The target is the multiple antibiotic resistance protein MarR from Planctomycetes bacterium Poly30.

Target sequence: MALKYDFQSSPSFWIGLTNHLLERAMNRKLAPTGITLRQVQVLATLSLFGERSQVDLSEDLRVEPSTVVRVLDRMERDGWVERHPAPDDRRKKLIRTTDKVKPTWNKIINLGEEVRDLATAGFSEEELETLKSLLGRIQENLDAVEQDDA

Starting binder sequence: SFFRRLMNLLEEAAKKNGISSKIVDFIGFILSLAYSAFSRALSSPEDEQEFLQKFRKILEEAPNMSDEELEEKIRELFRSAR

Co-folded model of the target and the binder:
Amino acid sequence: MALKYDFQSSPSFWIGLTNHLLERAMNRKLAPTGITLRQVQVLATLSLFGERSQVDLSEDLRVEPSTVVRVLDRMERDGWVERHPAPDDRRKKLIRTTDKVKPTWNKIINLGEEVRDLATAGFSEEELETLKSLLGRIQENLDAVEQDDA
Amino acid sequence: SFFRRLMNLLEEAAKKNGISSKIVDFIGFILSLAYSAFSRALSSPEDEQEFLQKFRKILEEAPNMSDEELEEKIRELFRSAR
Repeated sequence: MALKYDFQSSPSFWIGLTNHLLERAMNRKLAPTGITLRQVQVLATLSLFGERSQVDLSEDLRVEPSTVVRVLDRMERDGWVERHPAPDDRRKKLIRTTDKVKPTWNKIINLGEEVRDLATAGFSEEELETLKSLLGRIQENLDAVEQDDA
Repeated sequence: SFFRRLMNLLEEAAKKNGISSKIVDFIGFILSLAYSAFSRALSSPEDEQEFLQKFRKILEEAPNMSDEELEEKIRELFRSAR
């Protein structure tokens, strides 16, 4: 397929690439901890909402059920989560975090801050504010489109 | 949007009430990672409005709480959104 799209004129391309590179940088920082960014997303969801079923997590993360099963199997093997029967339905398994998570969580947050600082190294305060402002304006325009689609 | 209003409340409270930057970073980081789940939990404008009002109230009380107490209050609020 020949590419005829002018990628340099499209903010969407650069935003997507930037997000991909940020995620890759985060996974590299997380590697010594033995956890991936996807697994951190599972932990964040459980931390925020408490115990969730595998079906809930599949829907929460917008990930195929078979993928969630494999992610949770690995996380359980590595001691991050455990499965328990639900009190109101013994056939339903709920996922919860283990005690390993809380002492590791602050380290994960600090690694996220390191990625942020690396990504914007050398930016002035004015440049950071301009970037946040421009991204905010894009978000406002996109919100307006959603309201108009009625 | 709801998330912009939520983050604006957090930023304002951090400046006005002296909330720990670690708590601000924690909440922001958690929301960025769990956005889909949280969007799913609040399904109506009324639910969003009620959540924002409760969140503001917790943040106004923040100067009278330890970081641990504040974090727990925020977790309780998020869990109740289900």

All structures and binding effects described here are computed predictions, not measurements.

The first design makes F26L+A34D in binder helix 2 and ranks far worse than the starting baseline. Originally F26 lies against target W105 and I109, and A34 against target A44. The variant has no reliable pose, so its contacts are unknown. Burying a charge where a methyl group fitted is a plausible cost, but the changes are not separated.

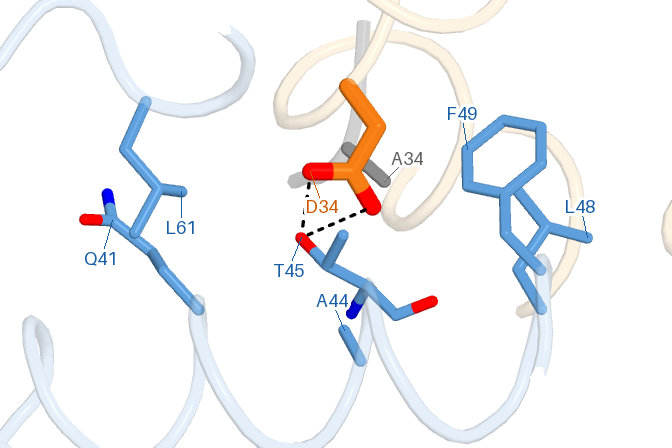
A34D near target A44, T45 and L48, with the old side chain in gray, the new one in orange and target residues in blue. These views use one predicted model apiece and draw its polar contacts as dashes; the discussion ignores those that don't recur across predictions.

With K22G+S36G+F78L+R79D, predicted affinity falls steeply. In the baseline, helix 4 residues F78 and R79 cover target L48 and F49 respectively, while K22 and S36 in helix 2 only graze the target. The variant cannot be placed with confidence. Shorter side chains might uncover that hydrophobic patch, and glycines might loosen the helix.

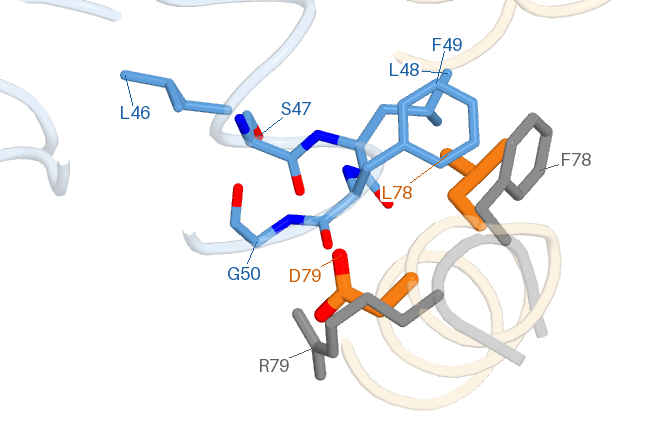
R79D and F78L near target S47, L48 and F49, with the variant overlaid on the earlier design's pose.

L33M+R82K is a better predicted binder and becomes the baseline. In helix 2, L33 meets target Q41 and A44; M33 keeps these and also reaches L37 and V40, suggesting that a flexible, unbranched chain fills this site more fully. At the binder's C-terminus, K82 still touches target F49 and no longer presses against R52, although their positive charges remain close. Either change could contribute.

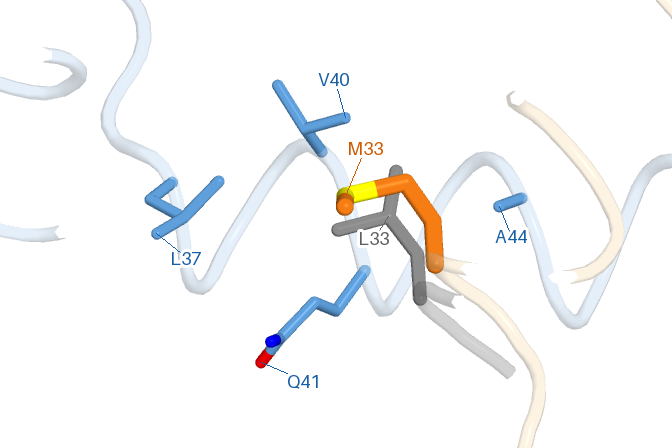
L33M among target L37, V40, Q41 and A44.

The design L31M+S36V+R40I+F78W ranks worse. In helix 2, isoleucine gives up the salt bridges from R40 to target E59 and D60, and valine loses the hydrogen bonds from S36 to target R62 and the D60 backbone. M31 remains marginal to target L48, and W78 covers it as F78 did. Removing a positive charge from an acidic patch is a likely cost, though binder M33 and R79 also lose packing.

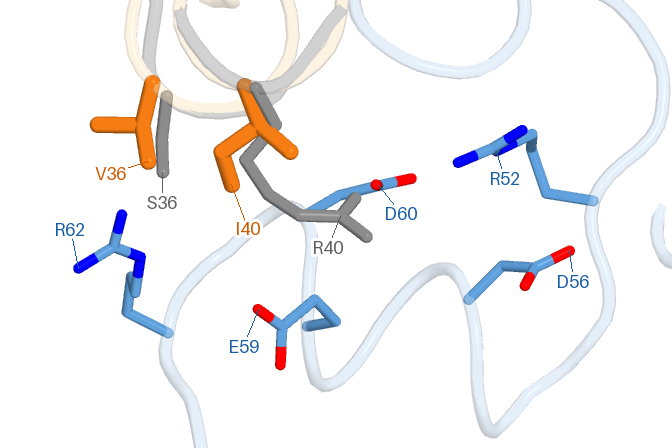
R40I and S36V near target E59, D60 and R62.

Predicted affinity rises with R4M+S36P, and both changes enter the baseline. M4 in helix 1 rests on target G136, as the arginine did. P36 only brushes target D60, so the serine's hydrogen bonds are apparently dispensable. Binder F78 gains target F49, but M33 loses L37 and R40 loses its salt bridge to D60. These contacts do not explain the gain.

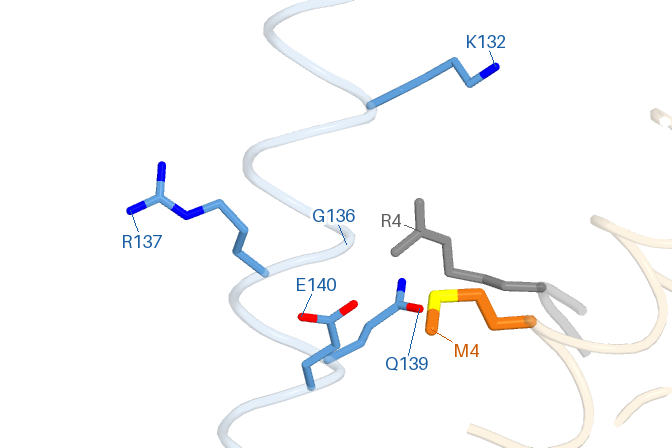
R4M near target K132, G136 and Q139.

A34L+R40K, both in helix 2, is predicted to be severely damaging. No dependable pose emerges. Lysine preserves the charge of R40, which sits near target R62 in this baseline, whereas leucine adds bulk where A34 meets target A44. Crowding is therefore the more natural suspect.

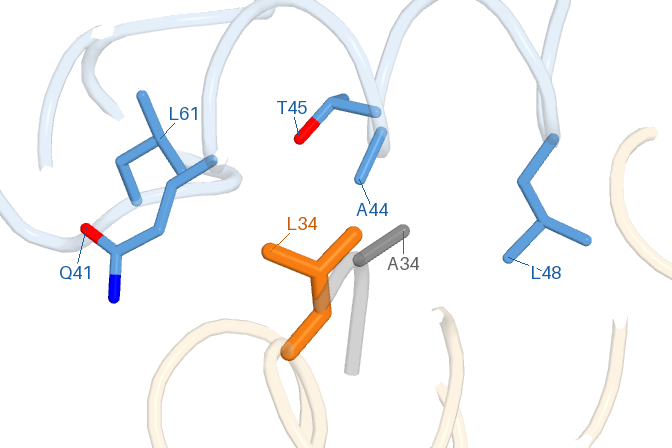
A34L near target A44, T45 and L48.

A34E+F38N is a much poorer predicted binder. The baseline sets A34 against target A44 and, a helical turn later, F38 against target F49. Both replacements bring polar groups to nonpolar contacts, which may be costly, but the variant's position is too uncertain to show what happens.

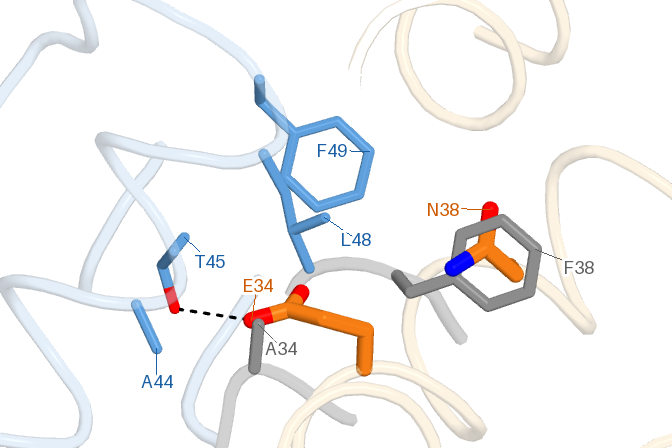
A34E and F38N near target A44, T45, L48 and F49.

Combining D25K+F26L+A34W+P36N in helix 2 ranks far worse. K25 turns a like-charge pairing with target E113 into a salt bridge, L26 retains target W105 and I109, and N36 stays peripheral. W34 touches target L48 as well as A44, while binder L31 loses L48 and M33 loses target V40. The large ring may wedge the helix away, outweighing the improved charge match.

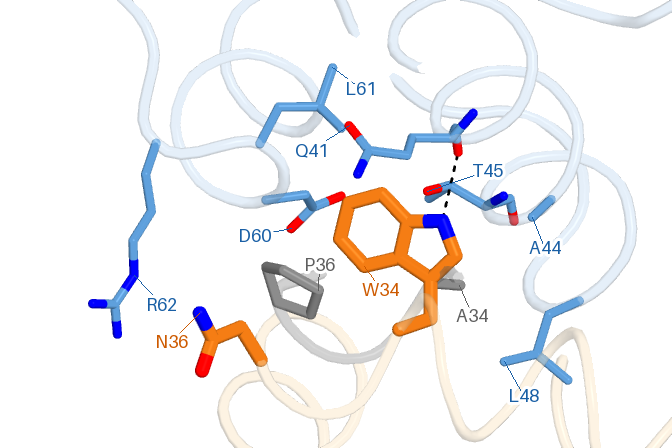
A34W and P36N near target A44, L48, D60 and R62.

For D25R+F38V, predicted affinity rises sharply, making this the new baseline. D25 held a negative charge near target E113; R25 forms a salt bridge with it and hydrogen-bonds to target N110. The smaller V38 still contacts target F49, and binder R40 regains salt bridges to target E59 and D60. Replacing repulsion with attraction is a persuasive explanation, although the valine may share the credit.

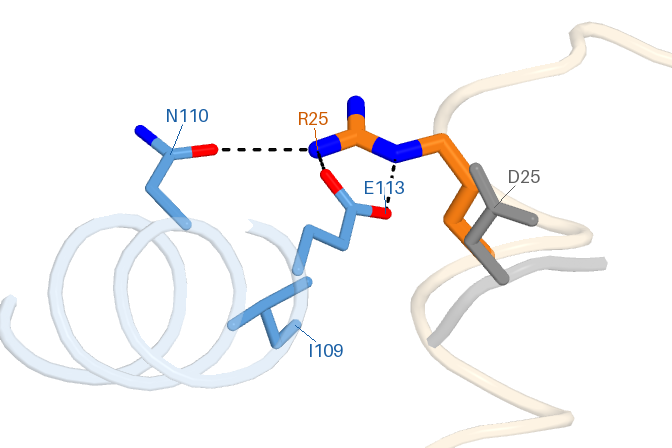
D25R beside target I109, N110 and E113.

F26W+E68Y is predicted to be tolerated, with no clear gain, and is not kept. W26 retains target I109 but loses W105, while its helix 2 neighbor F29 picks up target M26. Position 68 in helix 4 has no consistent target contact with either side chain.

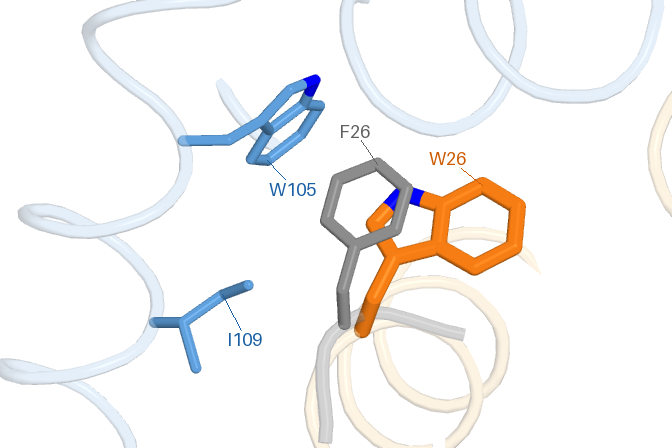
F26W beside target W105 and I109.

With S1I+R25V+A37W+R75S, the binder ranks far worse. V25 forfeits the links to target N110 and E113, a probable cost. The N-terminal I1 gains packing against target Q139, E140 and D143. W37 keeps the alanine's contacts with target F49 and D60 and adds a hydrogen bond to D60. In helix 4, S75 bonds to the backbone of target L48, where R75 bonded to that of S47. The added contacts do not rescue the combination.

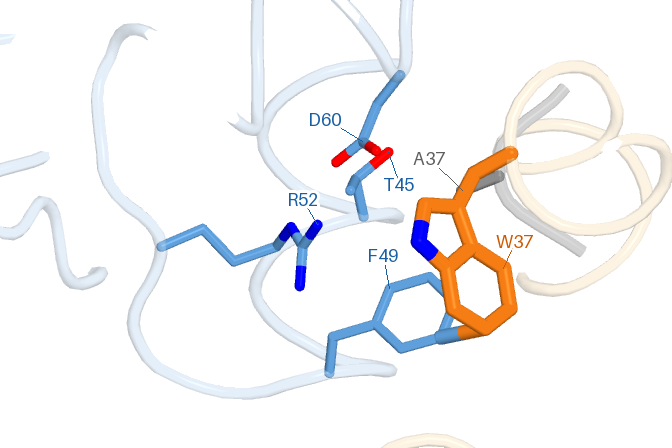
A37W near target F49, R52 and D60.

F3I+R25K leaves predicted affinity essentially unchanged, so the baseline stands. Position 3 in helix 1 makes no lasting target contact before or after. K25 preserves the salt bridge to target E113 without the hydrogen bond to N110, suggesting that the charge matters more than that bond.

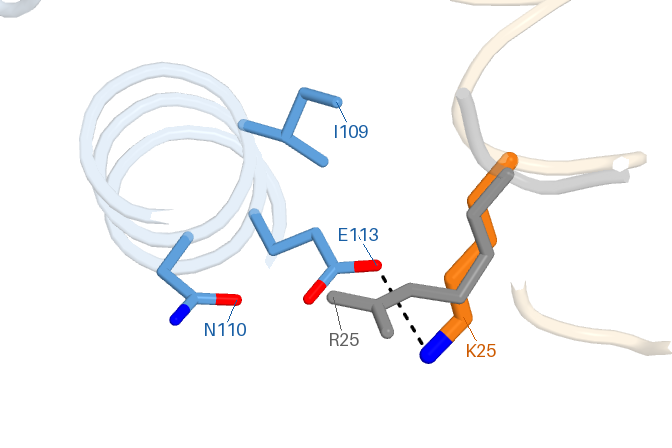
R25K beside target I109, N110 and E113.

R25N+R79W is a poorer predicted binder. N25 hydrogen-bonds to target E113 but cannot form a salt bridge, and it loses N110. In helix 4, W79 lies against target F49 and G50 just as R79 did. New contacts from binder S1, M4 and P36 do not compensate. The result fits a preference for positive charge at 25, though the tryptophan could also be responsible.

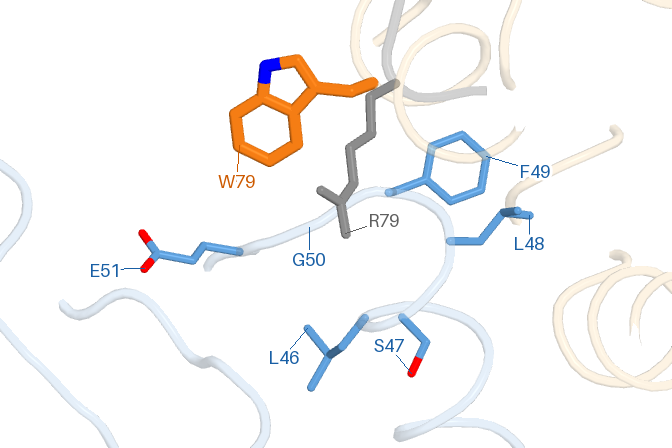
R79W near target L48, F49 and G50.

Predicted affinity falls a long way with R25K+A34L. K25 again pairs with target E113. L34 extends beyond target A44 to T45 and L48, but binder L31, M33 and V38 lose their contacts with target L48, V40 and F49 respectively. Since R25K was tolerated alongside F3I on this baseline, leucine is the likely cause, apparently disturbing the fit along helix 2.

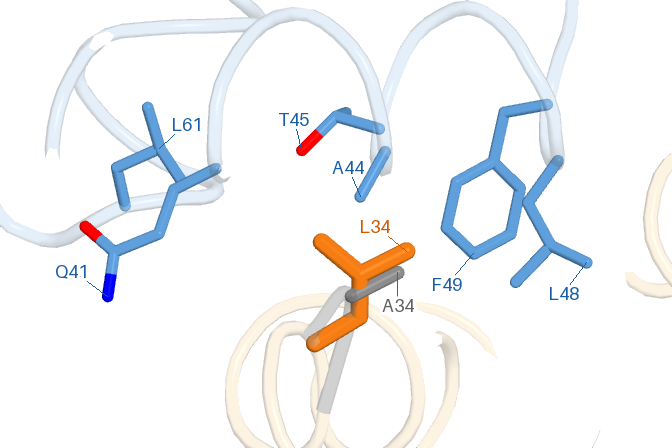
A34L against target A44, T45 and L48.

L31I+P36G+P45R+P63R is predicted to be advantageous and is carried forward whole. R45 in helix 3 gains a hydrogen bond to target Q147, where proline had no steady contact, and binder R40 adds a salt bridge to target D56. I31 touches target L48 more lightly than leucine did, G36 still only skims target D60, and loop position 63 remains without a stable partner. The new polar contacts may help, as may removing prolines from helices.

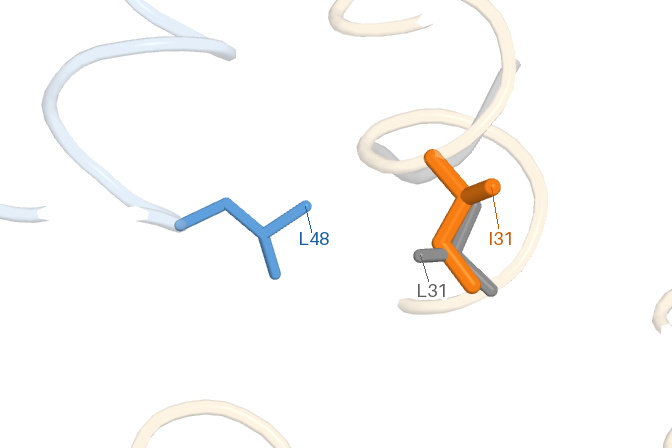
L31I beside target L48.

The design I30L+R75N ranks about level with the baseline and is set aside. L30 in helix 2 keeps target A44, L48 and W105 and adds S47. N75 loses the hydrogen bond to the target S47 backbone, and binder R79 loses its bonds to the backbone of S47 and L48. These helix 4 bonds seem to contribute little, unless leucine offsets their loss.

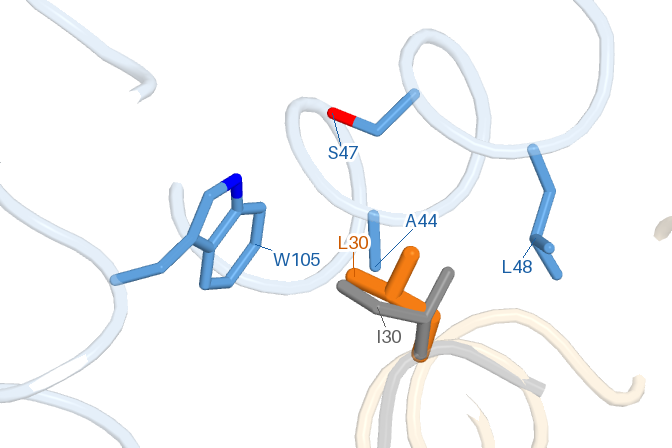
L30, from I30L, among target A44, S47, L48 and W105.

A37W+R40N is predicted to be heavily damaging. N40 scarcely reaches target E59, abandoning the arginine's salt bridges to D56, E59 and D60. W37 still meets target F49 and D60, but binder A34 loses target A44 and T45, and A41 loses F49. Lost charge pairing and a bulky ring lifting helix 2 are both credible causes.

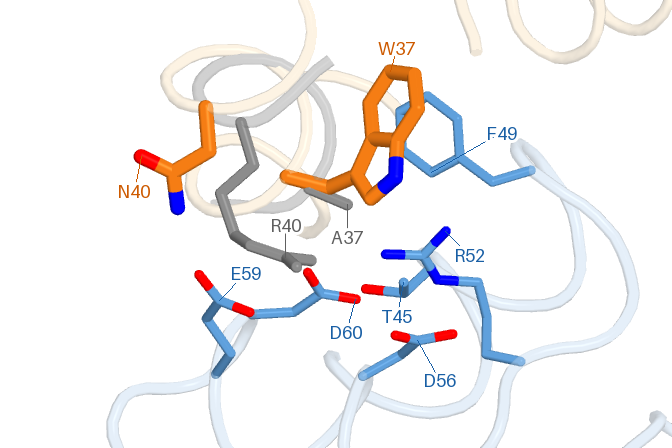
A37W and R40N near target F49, D56, E59 and D60.

Predicted affinity holds steady with I30L+Q53A, which is not adopted. L30 again adds target S47 to the isoleucine's contacts, and binder R79 again loses its hydrogen bonds to the target backbone. Position 53 in helix 3 has no regular target partner. With both I30L designs level, the two side chains look interchangeable here.

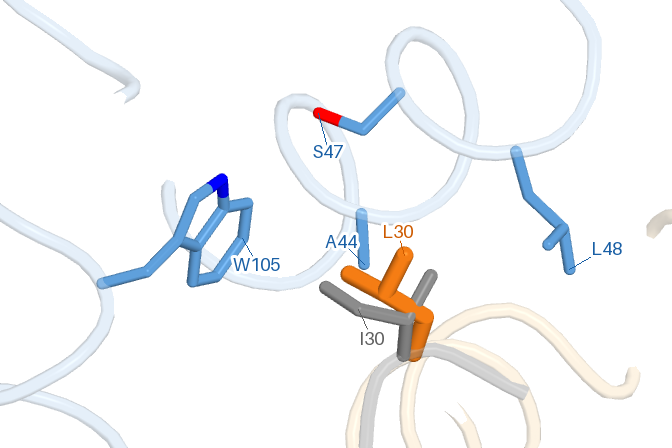
I30L near target A44, S47, L48 and W105.

F26D+I30T is predicted to be tolerated and leaves the baseline in place. D26 keeps target I109 but loses W105. T30 retains target A44 and L48 and trades packing against W105 for a hydrogen bond to it. That bond may offset some lost hydrophobic contact, but the contacts do not fully explain why such polar changes cost so little.

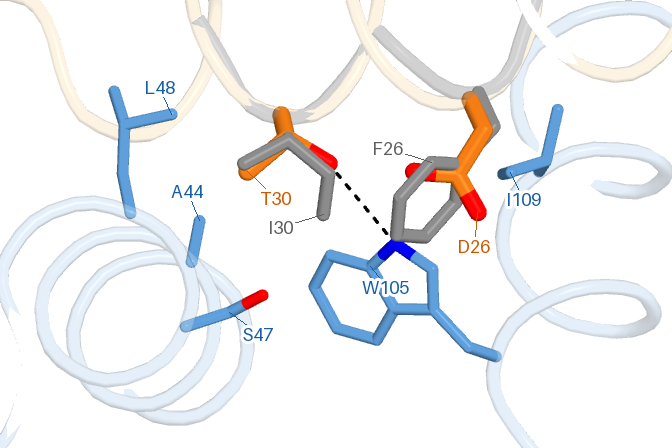
I30T and F26D near target A44, L48, W105 and I109.

The best design overall carries R4M+D25R+L31I+L33M+S36G+F38V+P45R+P63R+R82K. It ranks far better than the start, and its interface is predicted with confidence.

Final binder sequence: SFFMRLMNLLEEAAKKNGISSKIVRFIGFIISMAYGAVSRALSSREDEQEFLQKFRKILEEARNMSDEELEEKIRELFRSAK

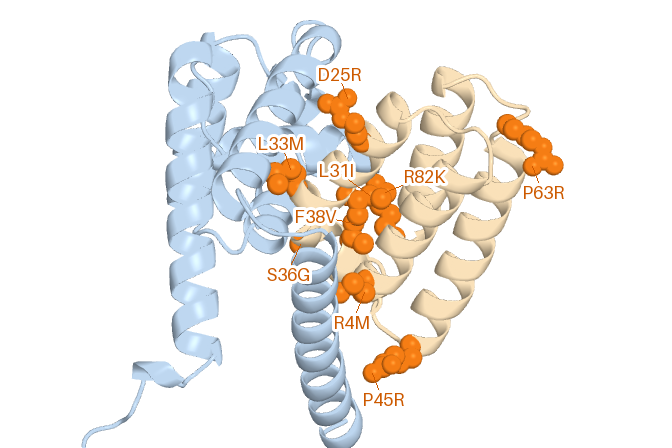
The final complex, with the target in pale blue, the binder in pale orange and side chains that differ from the start as orange spheres.

The predictions favor a binder whose helix 2 fits closely against target V40, A44, L48 and F49, with a positive charge toward each end. Arginine or lysine at binder position 25 complements target E113, and arginine at 40 complements the acidic patch of D56, E59 and D60. Between them, methionine suits position 33, F29 covers target W105, I108 and I109, and valine suffices at 38. Positions 26 and 30 are more forgiving, even of polar residues. Binder F78 and R79 help cover target L48 and F49, and R45 can reach target Q147.

Above all, the predictions favor keeping alanine at binder position 34, since every design with a larger residue there ranks far worse, whether it is charged or hydrophobic. Alanine also looks safer than tryptophan at 37, though that change is never tested alone. Avoid removing the positive charge at 25 or 40, and avoid bulk that gains a local contact at the expense of the fit along the rest of the helix.